The target is MreC, a rod shape-determining protein from Streptococcus, possibly represented here by just one domain. Its site comprises an exposed β-strand, a neighbouring serine-rich loop and nearby nonpolar side chains.

Target sequence: MSSGSNQALRENMLVTSGGFLVGRVSGVTRSSSHVDLLTCGKLFNLPIKVVDKKRSIYGNLKNFNTDSQLMIASEFNSSDPIEIGTKVYTSGLDGESVSGIVVGKVVTIKESPDKLKREIGIQLFADFSTIDYVDVLGEK

Starting binder, a 64-residue miniprotein: MIIISLVHSLYEDLLDEGYEPVEFPAEIEGVPGTVIRFYHKDKPKPITVNIYKEDGIWRIRIDR

This is the structural model for those sequences.
């Protein structure tokens, strides 16, 4: 009996399809697990990095915007330039999520209404219409 | 068996379409796992879900 519970999924494990981030484990019971997809509209608050050549700019995923079909990220730790087309990865800065999982690329950059914060729109790389090859990643 | 919401949603959709599941343990990629195979009397190709854990990673493979 105990061996089955030791192999259960844990909350906040990242879920990928075809090597691209699609979601995160959000609820776990003895016999089942819930996965929140990036596109579900919930707040993710997942640490990410925008990587350009030798530079990483750290921020957090927030929520998917259904009107634009873009994943929104903000709370960046730097005023360094972010360029359109730059790849976005998970950063692992929460000490819990796996680092280096590909999320997508930057396609929009805009200031917040109060002009104190920078916001980016991320085009997700995963194909959410055909999720056939799913991995749930444990900690290393 | 571990039930993940993605598999559960697929499971319910296929039941609504008239598929009938058969679930059995199997060795998948050299490790113990679970197969859920969905058959439909009017369709020749079953839909197969393989669920297994390898090197700390849960893998779900859906063959439609």
């Amino acid at each position: 009996m105990s061996s089955g519970s030791n192999q259960a999924l844990r909350e906040n494990m990242l879920v990928t399809s075809g090597g691209f981030l699609v979601g995160r484990v959000s609820g776990v019971t003895r016999s089942s697990s819930h996965v929140d997809l990036l596109t579900c509209g919930k707040l993710f608050n997942l640490p990410i990095k925008v990587v350009d050549k030798k530079r990483s700019i750290y921020g957090n995923l927030k929520n998917f915007n259904t009107d634009s079909q873009l994943m929104i990220a903000s709370e960046f730790n730097s005023s360094d330039p972010i360029e359109i087309g730059t790849k976005v990865y998970t950063s692992g800065l929460d000490g819990e999520s796996v680092s280096g999982i590909v999320v997508g690329k930057v396609v929009t950059i805009k200031e917040s209404p109060d002009k104190l914060k920078r916001e980016i729109g991320i085009q997700l790389f995963a194909d959410f219409s055909t999720i056939d090859y799913v991995d749930v990643l444990g900690e290393k | 068996m571990i039930i993940i919401s993605l598999v559960h949603s697929l499971y319910e959709d296929l039941l609504d379409e008239g598929y009938e599941p058969v679930e059995f343990p199997a060795e998948i990629e050299g490790v113990p796992g679970t197969v859920i195979r969905f058959y439909h009397k009017d369709k020749p190709k079953p839909i197969t879900v393989n669920i297994y854990k390898e090197d700390g990673i849960w893998r779900i493979r859906i063959d439609r």

All structures and binding outcomes here come from computational models, not measurements. Initially, the binder's fourth strand pairs with target residues Asp132 to Val136, while its first helix lies against the target's Leu9, Ser31 to Val35, and Leu37. Each substitution is made in the running best and compared with it.

We begin with p.Ile51Ala, in the binder's third strand, where isoleucine has no steady target contact. The variant is expected to be a much weaker binder, and no reliable complex emerges. Contacts do not explain this; perhaps the larger side chain supports the binder's own fold.

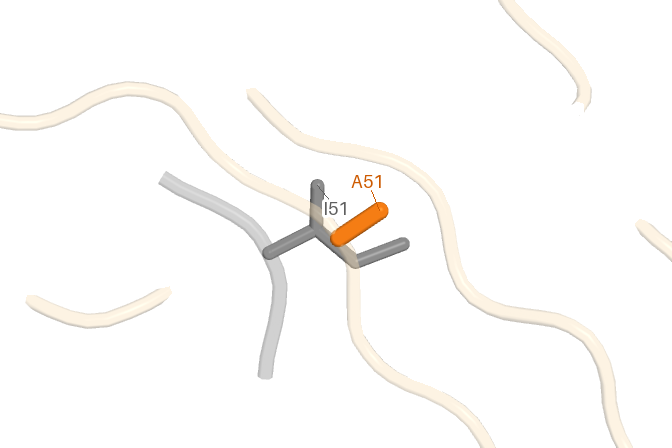
The binder's p.Ile51Ala, with no target residue near enough to draw; close-ups show old side chains in gray, new ones in orange and target residues in blue. In every panel, a dashed line is a polar contact in that particular model; some don't hold up in repeat predictions, and the text doesn't count them.

Next, p.Ser5Lys replaces a helix serine that touches the target's His34 and hydrogen-bonds to the backbones of Ser33 and Val35. A much weaker binder is expected. The model cannot place it with confidence, plausibly because lysine is too long for so close an approach.

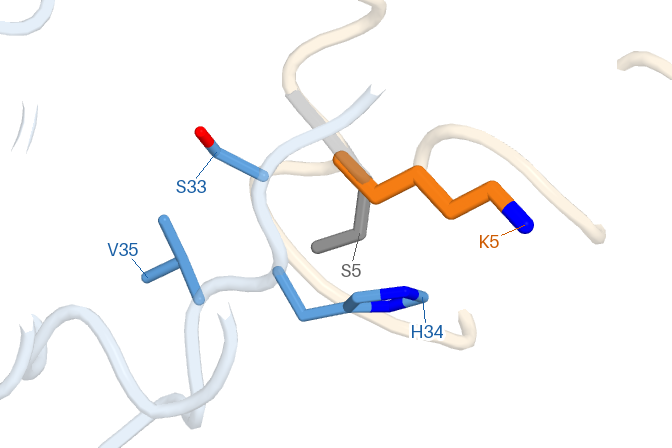
The p.Ser5Lys substitution beside target Ser33, His34 and Val35.

In the fourth strand, p.Arg61Leu changes an arginine that rests on the target's Tyr133, hydrogen-bonds to the Val134 backbone and forms a salt bridge with Asp135. This too is expected to be a much weaker binder. Its placement is uncertain, and leucine's side chain could supply neither polar interaction.

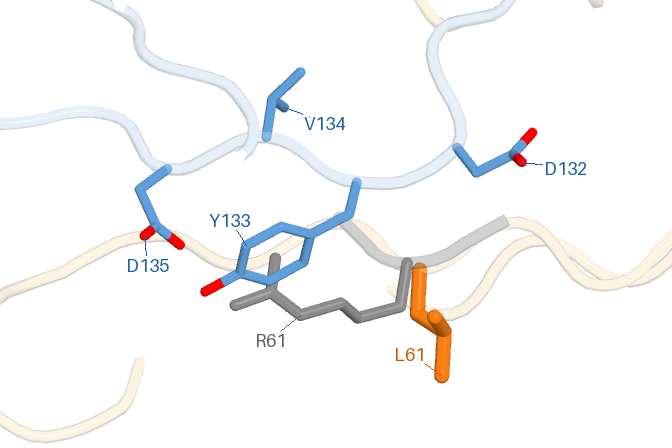
The p.Arg61Leu substitution with target Asp132 through Asp135.

The step p.Ile2Leu alters a helix residue lying against the target's Leu9. Predicted binding is essentially unchanged. Leucine keeps that contact and adds target Ser32, while binder Leu6 reaches target Val134, but these additions bring no evident benefit. The starting design remains the running best.

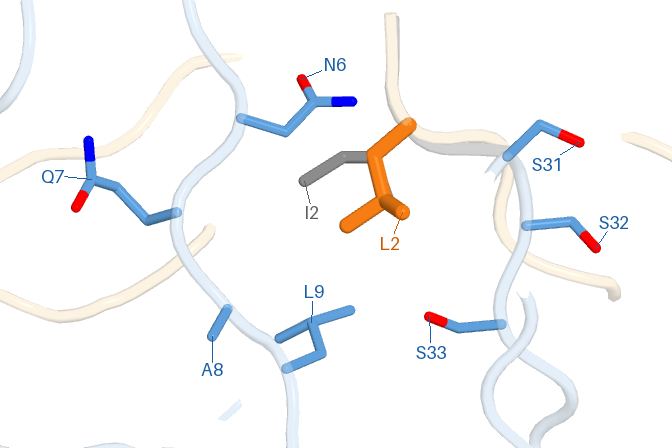
The p.Ile2Leu substitution near target Leu9 and Ser31 to Ser33.

With p.Ile62Phe we return to the fourth strand, where isoleucine touches the target's Asp132 and pairs with its backbone. The variant is expected to be a stronger binder and becomes the running best. Phenylalanine keeps both interactions, but the binder shifts. Its Ile3 loses contact with target Ser31 to Ser33, its Ile2 and Ser5 now touch Ser32, and Ile2 hydrogen-bonds to Ser33. The gain may come from this reseating of the helix.

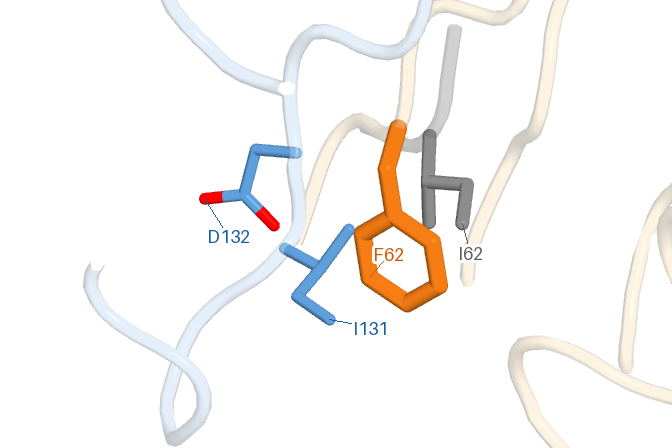
The p.Ile62Phe substitution beside target Ile131 and Asp132.

Now consider p.Leu6Ser, at a helix leucine nestled among the target's Leu9, Val25, Ser33 and Val35. We expect a far weaker binder, for which the model finds no dependable arrangement. A small polar serine would probably leave this largely hydrophobic patch unfilled.

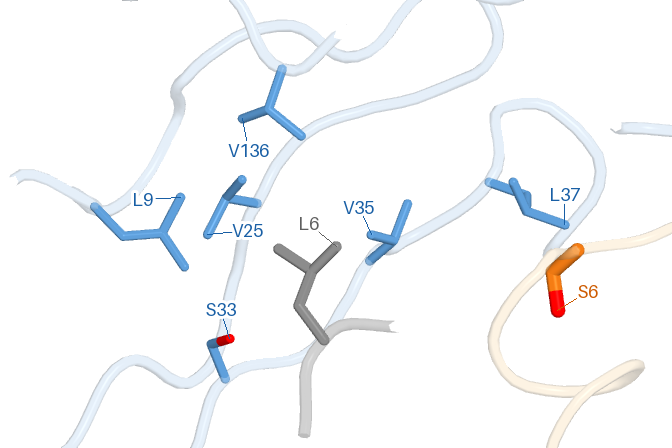
The p.Leu6Ser variant overlaid on the earlier design's pose, with target Leu9, Val25, Ser33 and Val35.

The substitution p.Ser5Arg revisits a serine that now touches target Ser32 and hydrogen-bonds to the Ser33 backbone. The expectation is a much weaker binder, with no settled position on the target. As with lysine, a long, positively charged side chain seems ill suited to this spot.

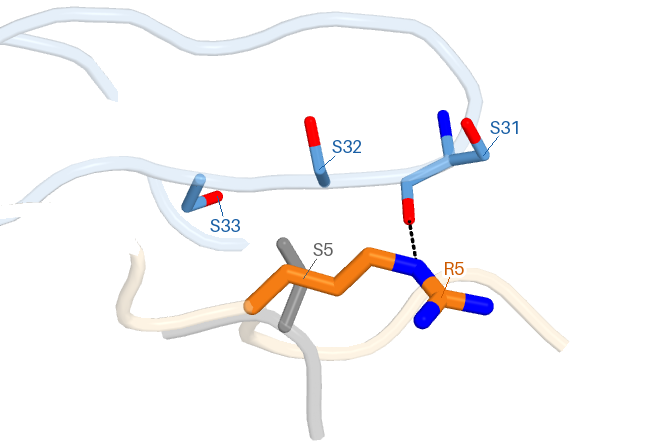
The p.Ser5Arg substitution beside target Ser31, Ser32 and Ser33.

One helical turn along, p.Ser9Thr changes the binder serine that now touches target His34 and hydrogen-bonds to the Val35 backbone. This variant is expected to be a much weaker binder and yields no convincing complex. Threonine retains the hydroxyl, so its extra methyl may crowd the contact, or its β-branching may disfavor the helix.

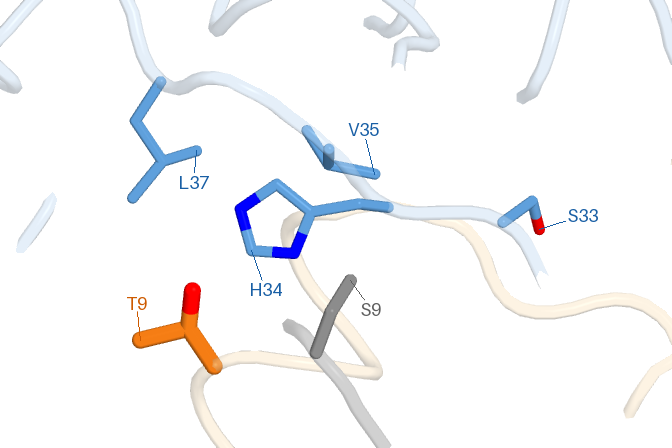
The p.Ser9Thr variant overlaid on the earlier design's pose, near target His34 and Val35.

In p.Ile60Met, the original strand residue pairs with the backbone of target Val134 and lies against its side chain. A weaker binder is expected. Methionine preserves both interactions, and binder Leu6 gains target His34, so the contacts offer no clear cause. Isoleucine's branched, less flexible shape may suit the strand better.

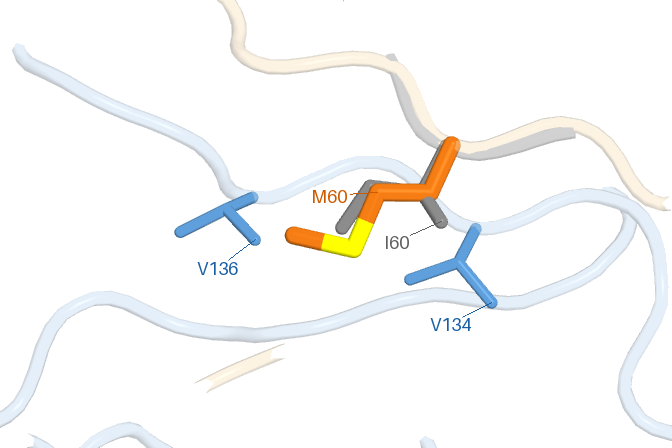
The p.Ile60Met substitution beside target Val134 and Val136.

At the binder's C-terminus, p.Arg64Met replaces an arginine that forms a salt bridge with target Asp132. The result is expected to be a much weaker binder. No trustworthy pose is found, suggesting that the charge pair, which neutral methionine cannot make, secures this end of the strand.

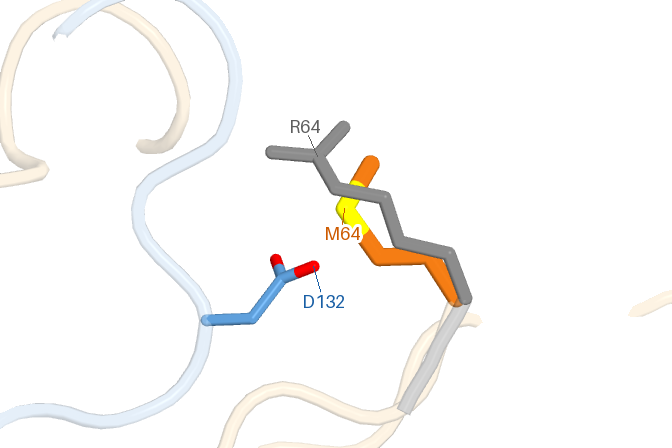
The p.Arg64Met variant overlaid on the earlier design's pose, beside target Asp132.

The step p.Ile60Arg returns to the isoleucine facing target Val134. Here we expect a far weaker binder, and its docking is unresolved. Burying a charge against valine is likely to be costly.

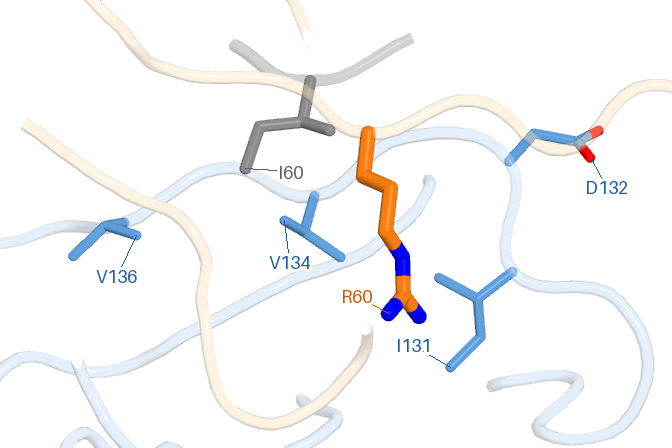
The p.Ile60Arg substitution with target Ile131, Asp132, Val134 and Val136.

At the same Val134 contact, p.Ile60Asn introduces a short, neutral amide. It is likewise expected to be a much weaker binder, lacking a well-defined pose. Since both polar replacements fare worse than methionine, the position appears to need hydrophobicity first and isoleucine's shape second.

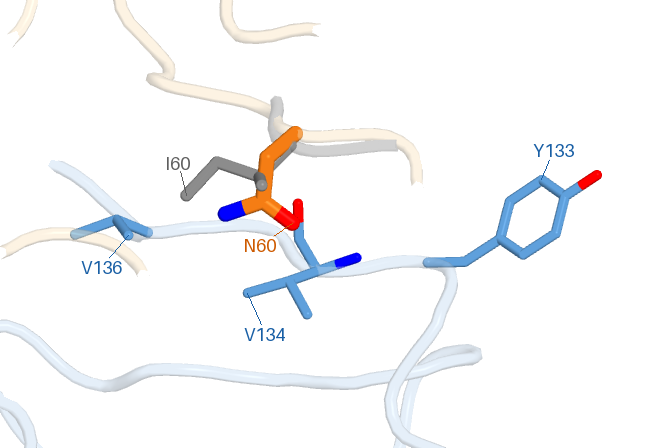
The p.Ile60Asn variant overlaid on the earlier design's pose, with target Tyr133, Val134 and Val136.

Next comes p.Arg61Lys, at the arginine engaging target Tyr133, Val134 and Asp135. The model points to a much weaker binder and cannot position it reliably. Positive charge alone is apparently insufficient. Neither lysine nor leucine has the flat guanidinium group that can donate several hydrogen bonds at once.

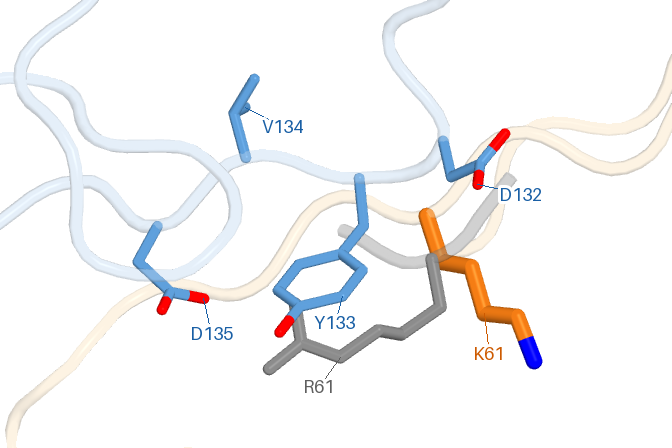
The p.Arg61Lys substitution with target Asp132 through Asp135.

At the binder's N-terminus, p.Met1Ser replaces a residue with no persistent target contact. This is expected to be a stronger binder, and it becomes the running best. The serine only grazes target Ser31, and binder Leu6 loses its packing against target Ser33. These small changes leave the gain unexplained.

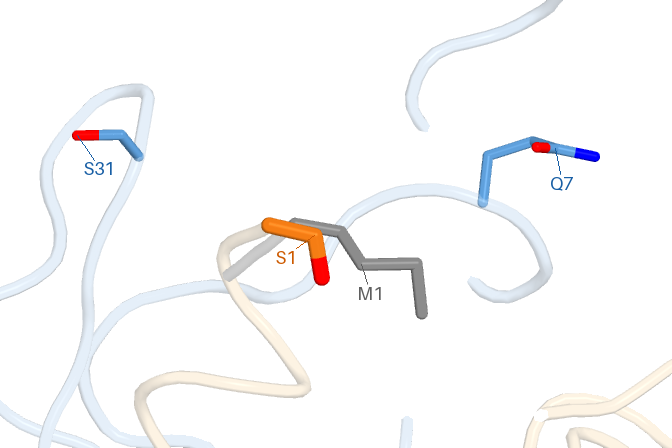
The p.Met1Ser substitution near target Gln7 and Ser31.

Next door, p.Ile2Ala shortens a residue that touches target Leu9, Ser31 and Ser32 and hydrogen-bonds through its backbone to Ser33. A stronger binder is expected, so this substitution is also carried forward. Alanine keeps the Ser32 contact and the hydrogen bond, while binder Ile3 takes over against Leu9. Given that leucine made no difference earlier, a smaller, helix-favoring residue may let the helix settle more comfortably.

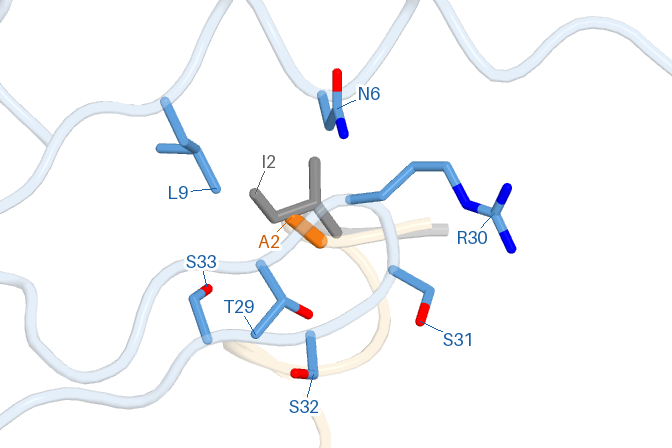
The p.Ile2Ala substitution near target Leu9 and Ser31 to Ser33.

The step p.Leu10Trp enlarges a helix residue resting on target Val35. The variant is expected to be a much weaker binder. Tryptophan keeps Val35 and also reaches target Leu37, Ile131 and Val134, but binder Tyr11 loses its hydrogen bond to the Ile131 backbone. The bulky ring may disturb the surrounding fit, so more contact need not help.

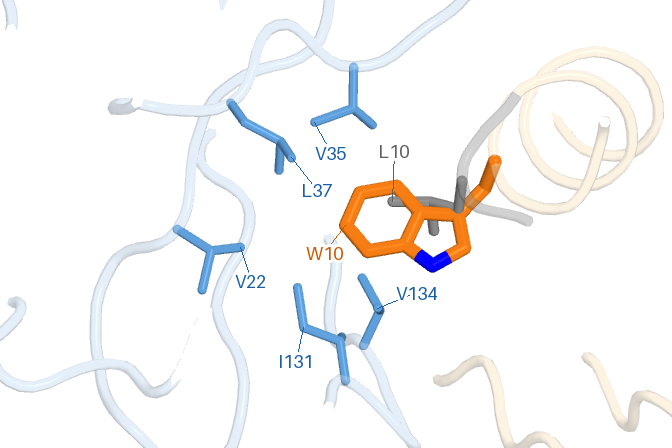
The p.Leu10Trp substitution among target Val22, Val35, Leu37, Ile131 and Val134.

The overall best carries p.Met1Ser/p.Ile2Ala/p.Ile62Phe. It is expected to be a much stronger binder than the starting design, and its interface is modelled with confidence.

Final sequence: SAIISLVHSLYEDLLDEGYEPVEFPAEIEGVPGTVIRFYHKDKPKPITVNIYKEDGIWRIRFDR

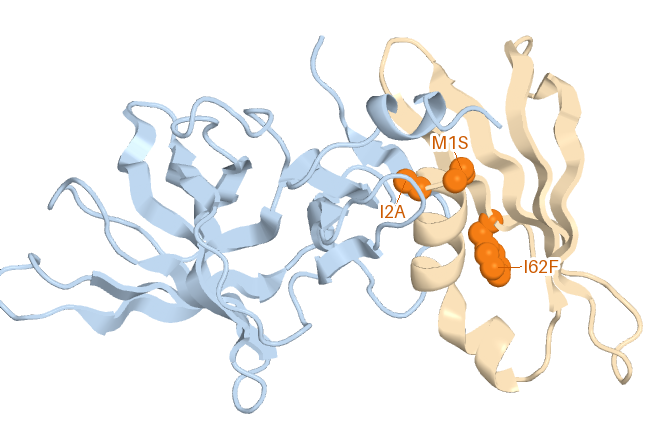
The whole final complex, with the target pale blue, the binder pale orange and side chains that differ from the start as orange spheres.

For this target, the predictions favor a strand that pairs with its Asp132, Val134 and Val136 through binder positions 62, 60 and 58. Phenylalanine is preferred to isoleucine at 62, branched hydrophobic isoleucine suits 60, and arginines at 61 and 64 meet the target's Asp135 and Asp132. Binder Trp58 and Arg59 also contact the target but were never varied.

On the helix, the predictions favor leucines at 6 and 10 against the patch around target Val35, serines at 5 and 9 beside the target backbone, and small residues at 1 and 2. They argue against long charged side chains at 5, threonine at 9, tryptophan at 10, polar residues at 6 or 60, replacing Arg61 or Arg64, and trimming Ile51, even though it lies outside the interface.